The target is thiamine-phosphate synthase from Bacillaceae.

Target sequence: MNTVRDMLKLYFVMGSPNCTRNPRQVLKESIDGGVTLFQLREKGHGALQGEEKRQLAKELQAICKENNVPFIVNDDVDLAIELQADGVHIGQEDEPIDAVKTKIGSMLLGVSTHNIEEALLAIEKGADYIGVGPMYETKTKSDARDVMGPLMIKNMRSEGIEIPIVGIGGISLGKVRDVMNAGSDGVAVVSAISLANSAKDAAEELMNEIRSSD

Starting minibinder sequence: SLERMRALFRQAVQLARAGEFDAARGYLRQLEAMPGEDPEERQQIRLHARYARRLIDRKEAEARRRQ

Every structure and binding outcome described here comes from computational prediction rather than measurement.

The first variant pairs F9Y, in the binder's first helix, with R50F, in its third. Together they are expected to enhance affinity. Tyr9 keeps the contact that phenylalanine makes with target Glu159, and its hydroxyl allows a new hydrogen bond to that residue's backbone. Phe50 rests against target Glu124 in place of a salt bridge, while binder Arg46 takes up that charge pairing. Neither mutation can be credited alone, and both carry forward in what becomes the current lead.

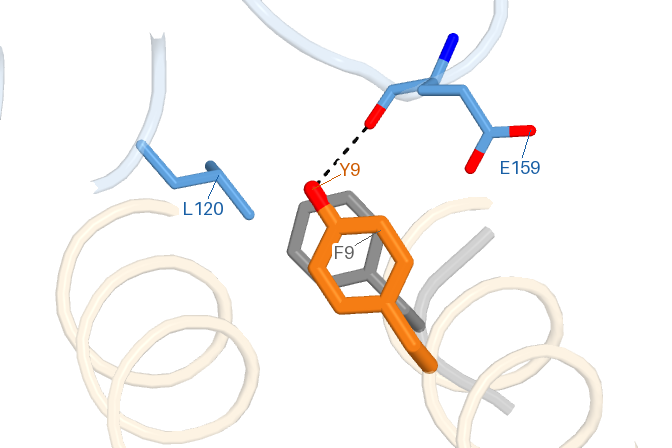
F9Y beside target Leu120 and Glu159, with the old side chain in gray, the new one in orange and target residues in blue. Dashes in these pictures mark polar contacts in a single prediction; the text goes by what most predictions agree on, which may be fewer bonds.

Combining R29A with Y51H is expected to reduce affinity sharply. Binder Arg29, in the second helix, has no consistent target contact. Tyr51, in the third, lies against target Leu120, Ile123, Gly160 and Ile161 and hydrogen-bonds to the backbone of Gly160 and Glu162. The variant has no reliable bound model. The smaller, more polar histidine is the likelier cause, though the pairing leaves this uncertain.

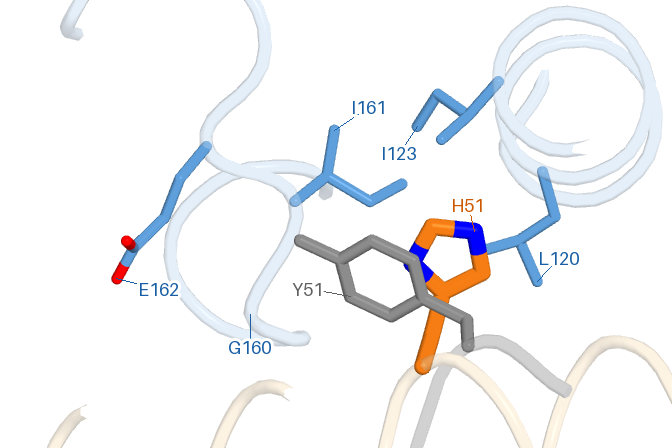
Y51H with target Leu120, Ile123, Gly160, Ile161 and Glu162.

With Y9K, predicted affinity falls steeply. The binder gives up the ring and hydroxyl that engage target Glu159, and its placement becomes uncertain. Although lysine complements glutamate in charge, its flexible chain seems a poor substitute for aromatic packing.

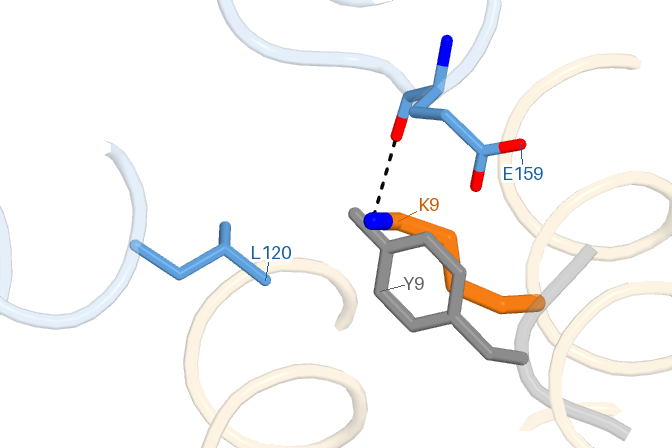
Y9K near target Leu120 and Glu159.

Q44R, in the third helix, is expected to leave affinity about unchanged. Arginine keeps the glutamine's contact with target Glu117 and adds a salt bridge. An exposed ion pair may barely repay the cost of displacing water and ordering a long side chain. The current lead retains Gln44.

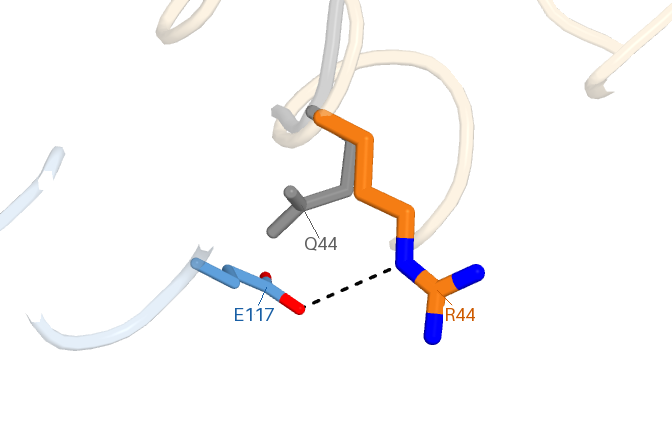
Q44R next to target Glu117.

A large loss of affinity is predicted for R10E. Binder Arg10, in the first helix, leans on target Glu159 and forms a salt bridge with it. Reversing the charge would put two carboxylates close together, which plausibly explains why no convincing complex emerges.

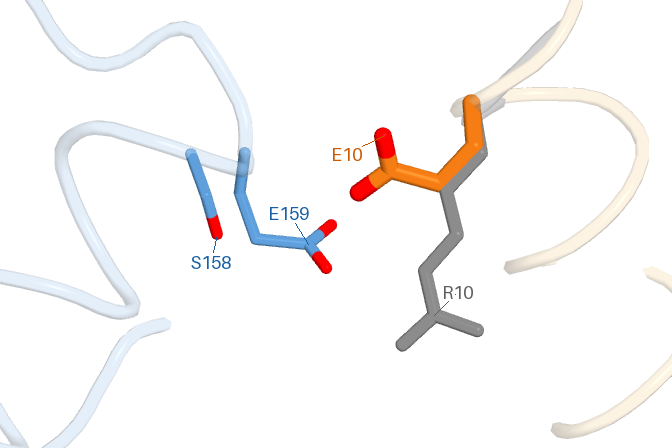
R10E overlaid on the current lead's pose, with target Ser158 and Glu159.

Y51A is expected to reduce affinity greatly. Alanine can neither cover the target's hydrophobic patch around Leu120 and Ile123 nor reach the loop backbone at Gly160 and Glu162, and the binder finds no dependable position. Made alone, this mutation supports the idea that Tyr51 anchors the interface.

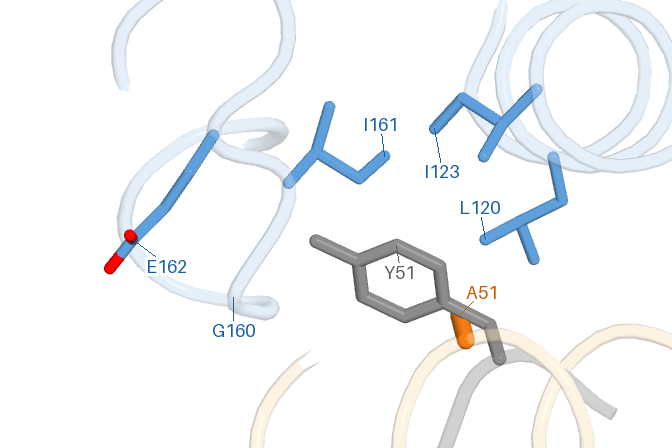
Y51A facing target Leu120, Ile123, Gly160, Ile161 and Glu162.

The variant Q44E shows a steep drop in predicted affinity, with no trustworthy binding mode. Glutamate is close to glutamine in size, but brings a negative charge up to target Glu117. Since neutral and positive side chains both fit here, repulsion is the likely reason.

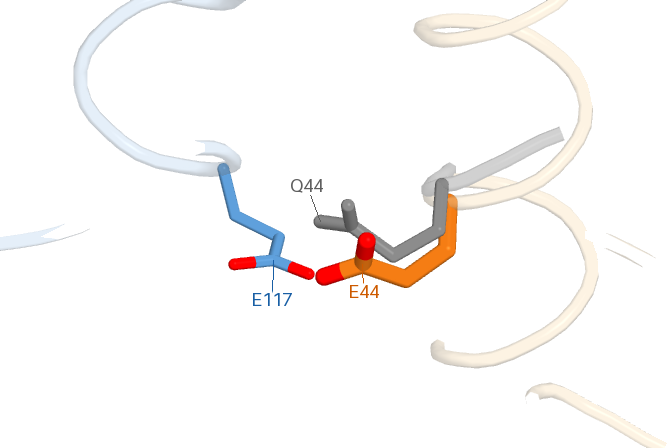
Q44E beside target Glu117.

H48R, in the third helix, is expected to enhance affinity. Histidine rests on target Leu120, and arginine preserves that contact while forming a salt bridge with target Glu117. Binder Arg6 loses its own bridge to that glutamate, so the benefit may come from one long side chain serving both a nonpolar and a charged neighbor. Arg48 joins the current lead.

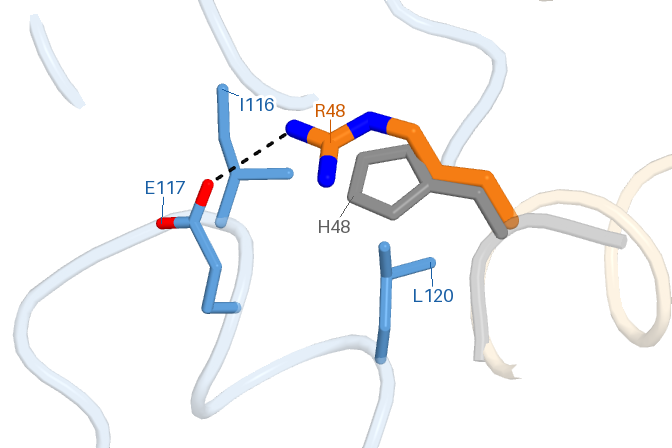
H48R with target Ile116, Glu117 and Leu120.

For R46K, the expectation is much weaker affinity. Binder Arg46, in the third helix, pairs with target Glu124 in the first variant but has no persistent target contact in the current lead. Lysine conserves the charge, yet the complex can no longer be modelled with confidence. The contacts do not explain this.

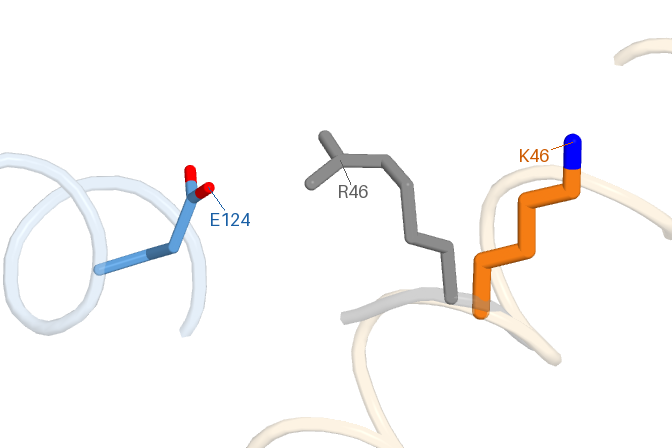
R46K near target Glu124.

R46F is expected to reduce affinity substantially. Neither the arginine nor the phenylalanine holds a steady contact with the target, so the cause again remains unclear. With both replacements faring poorly, arginine may offer something specific, perhaps intermittent pairing with target Glu124.

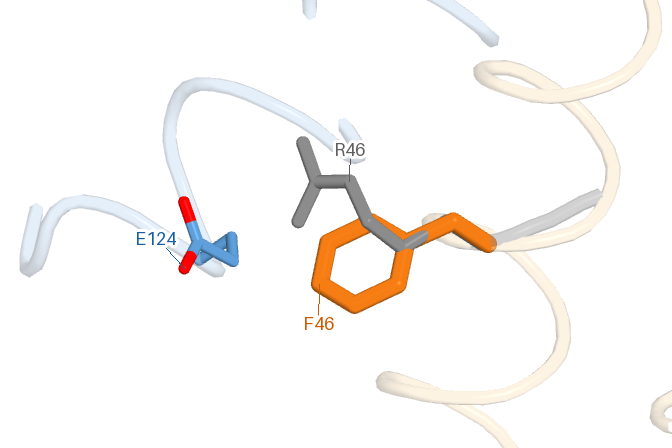
R46F near target Glu124.

Making R48G and R54Q together, both in the third helix, lowers predicted affinity severely and leaves the binding mode unresolved. Glycine removes the side chain that engages target Glu117 and Leu120, and it tends to destabilize helices. Binder Arg54 only grazes target Ile123, which makes R48G the stronger suspect, although the two effects cannot be separated.

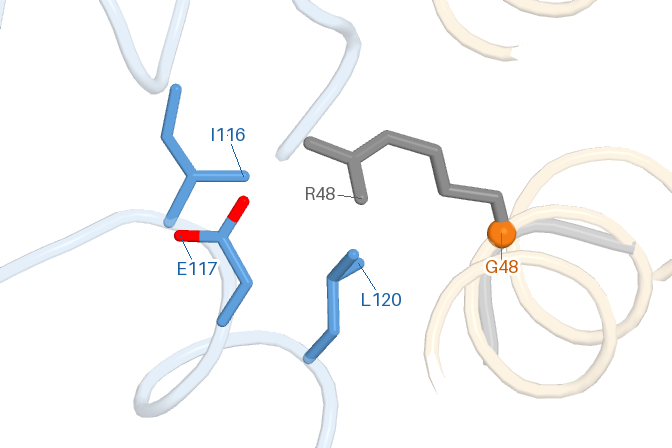
R48G superimposed on the current lead's pose, with target Ile116, Glu117 and Leu120.

L47E is expected to reduce affinity markedly. Binder Leu47 sits in the third helix against target Leu120, Leu121 and Glu124. A glutamate here would press a charge against two leucines and close to another acid, a likely reason that no credible bound arrangement is found.

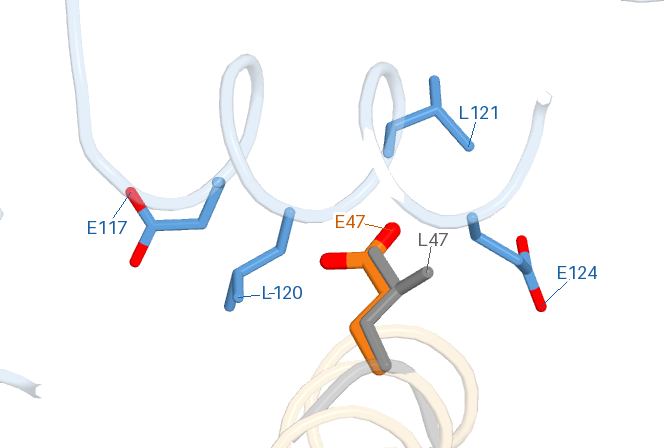
L47E placed on the current lead's pose, with target Glu117, Leu120, Leu121 and Glu124.

The pair R17K and L55M brings a large decline in expected affinity. Arg17, in the binder's first helix, hydrogen-bonds to the backbone of target Arg157, whereas lysine merely brushes Arg157 and Gly160. In the third helix, Met55 settles against target Glu162, which leucine only skims. The lost hydrogen bond may outweigh the added packing, but neither mutation is tested alone.

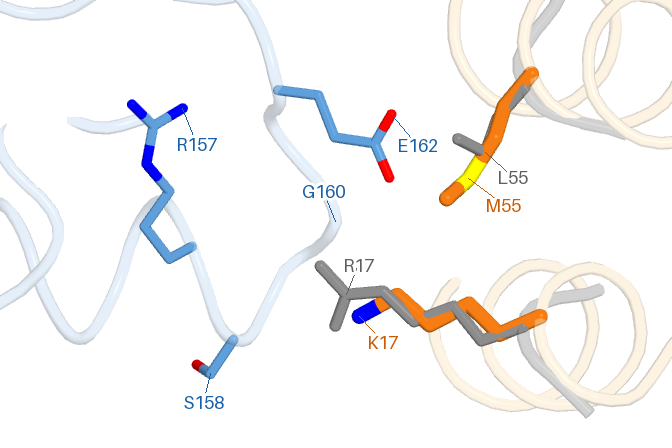
R17K and L55M with target Arg157, Ser158, Gly160 and Glu162.

R10N combined with Y51H is expected to reduce affinity drastically, and the binder cannot be placed reliably. Neutral asparagine cannot keep the salt bridge to target Glu159, while histidine offers less reach and nonpolar surface than Tyr51. Other replacements at each position fare badly alone, so either mutation could be responsible.

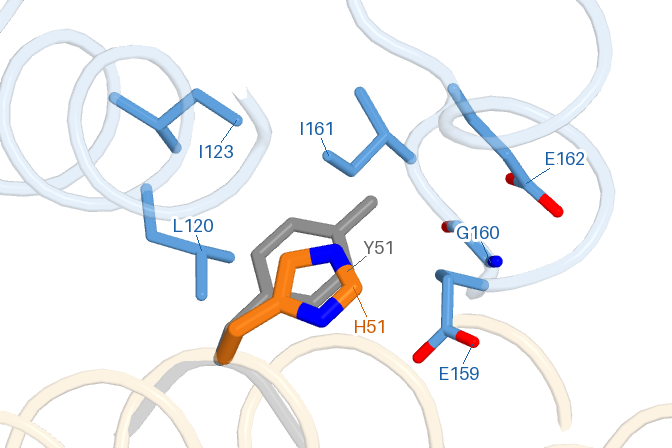
Y51H overlaid on the current lead's pose, with target Leu120, Ile123, Glu159, Gly160, Ile161 and Glu162.

Predicted affinity rises with V13I and Q44K. In the first helix, Ile13 touches target Glu159 and Gly160 only lightly, as valine does. Lys44 lies against target Glu117 like the glutamine before it, without a salt bridge. These contacts do not account for the gain. Slightly more bulk at position 13 or a more positive surface could contribute, although Q44R alone makes little difference. Both mutations enter the current lead.

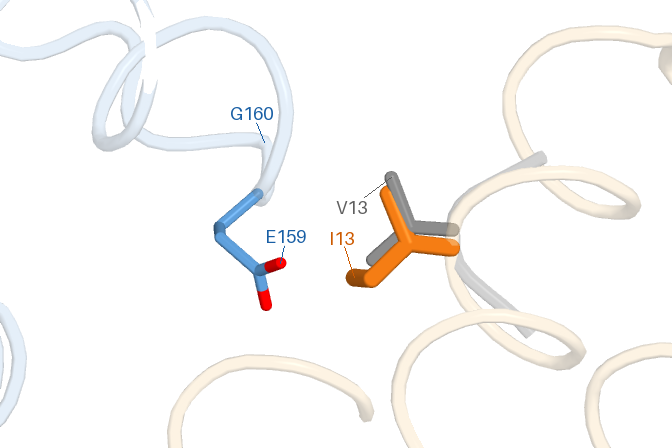
V13I beside target Glu159 and Gly160.

I13A is expected to reduce affinity heavily, and no well-defined complex results. Binder Ile13 makes only glancing contact with target Glu159 and Gly160, too little to explain so large an effect. Its bulk may instead support neighboring interface side chains or the packing of the binder's own helices.

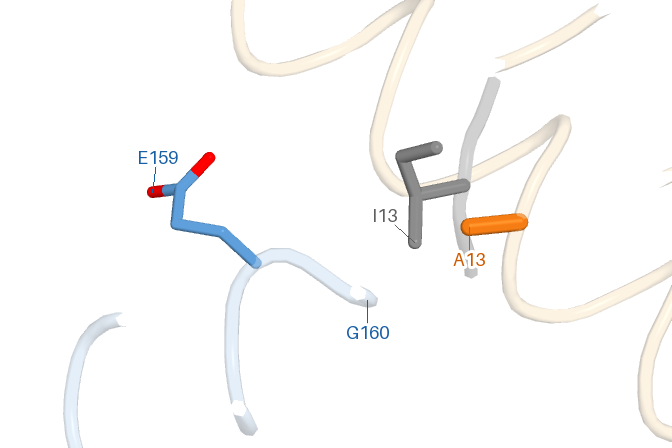
I13A beside target Glu159 and Gly160.

Introducing L47E with R48H gives far lower predicted affinity and an uncertain binding position. The variant puts a charge where binder Leu47 meets target Leu120 and Leu121, and removes the arginine that pairs with target Glu117. Both mutations probably contribute, since L47E is unfavorable alone and R48H undoes an earlier gain.

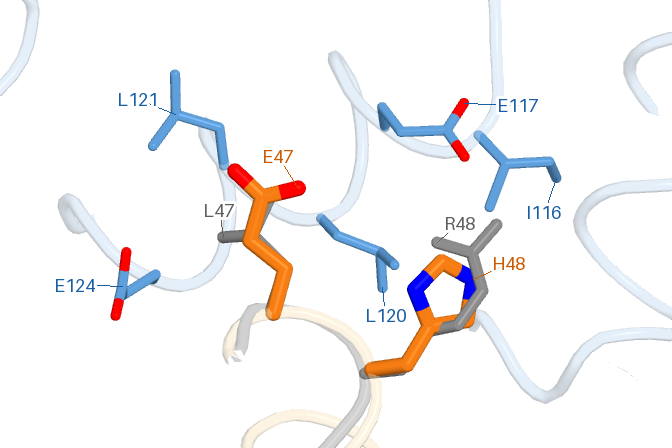
L47E and R48H superimposed on the current lead's pose, with target Ile116, Glu117, Leu120, Leu121 and Glu124.

The best design overall carries F9Y, V13I, Q44K, H48R and R50F. It has a confidently modelled interface and is expected to bind far more strongly than the starting design.

Final sequence: SLERMRALYRQAIQLARAGEFDAARGYLRQLEAMPGEDPEERQKIRLRAFYARRLIDRKEAEARRRQ

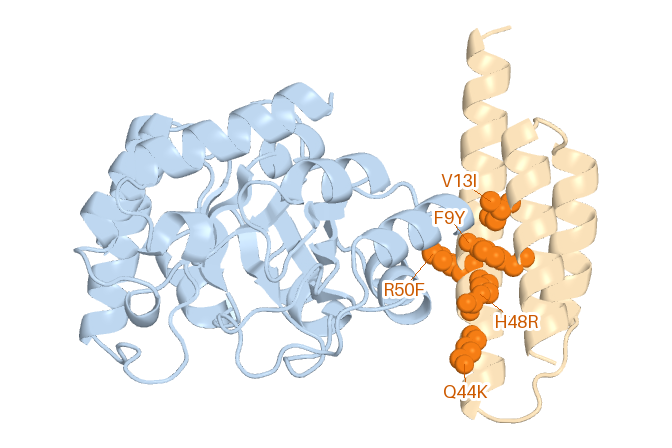
The final complex, with the target in pale blue, the binder in pale orange and side chains that differ from the start as orange spheres.

Against this target, the predictions favor a hydrophobic center surrounded by positive charge. Binder position 47 suits a nonpolar side chain against target Leu120 and Leu121. Position 51 calls for tyrosine, which covers the patch around target Leu120 and Ile123 while hydrogen-bonding to the adjacent loop. Binder Tyr9 and Arg17 add hydrogen bonds to the target backbone at Glu159 and Arg157, and position 13 prefers a branched hydrophobic residue to alanine.

Around this center, the favored design pairs binder Arg10 with target Glu159, Arg48 with Glu117 and Arg46 with Glu124. Binder Arg58 and Lys59 both bridge to target Glu162, though neither is varied. Binder Phe50 rests on target Glu124, and position 44 accepts glutamine, arginine or lysine.

The predictions argue against acidic residues at binder positions 10, 44 and 47, against shrinking Tyr51 or Ile13, and against lysine in place of Tyr9 or Arg46. They also suggest that an extra salt bridge need not improve affinity, and that a residue with little visible contact is not necessarily safe to replace.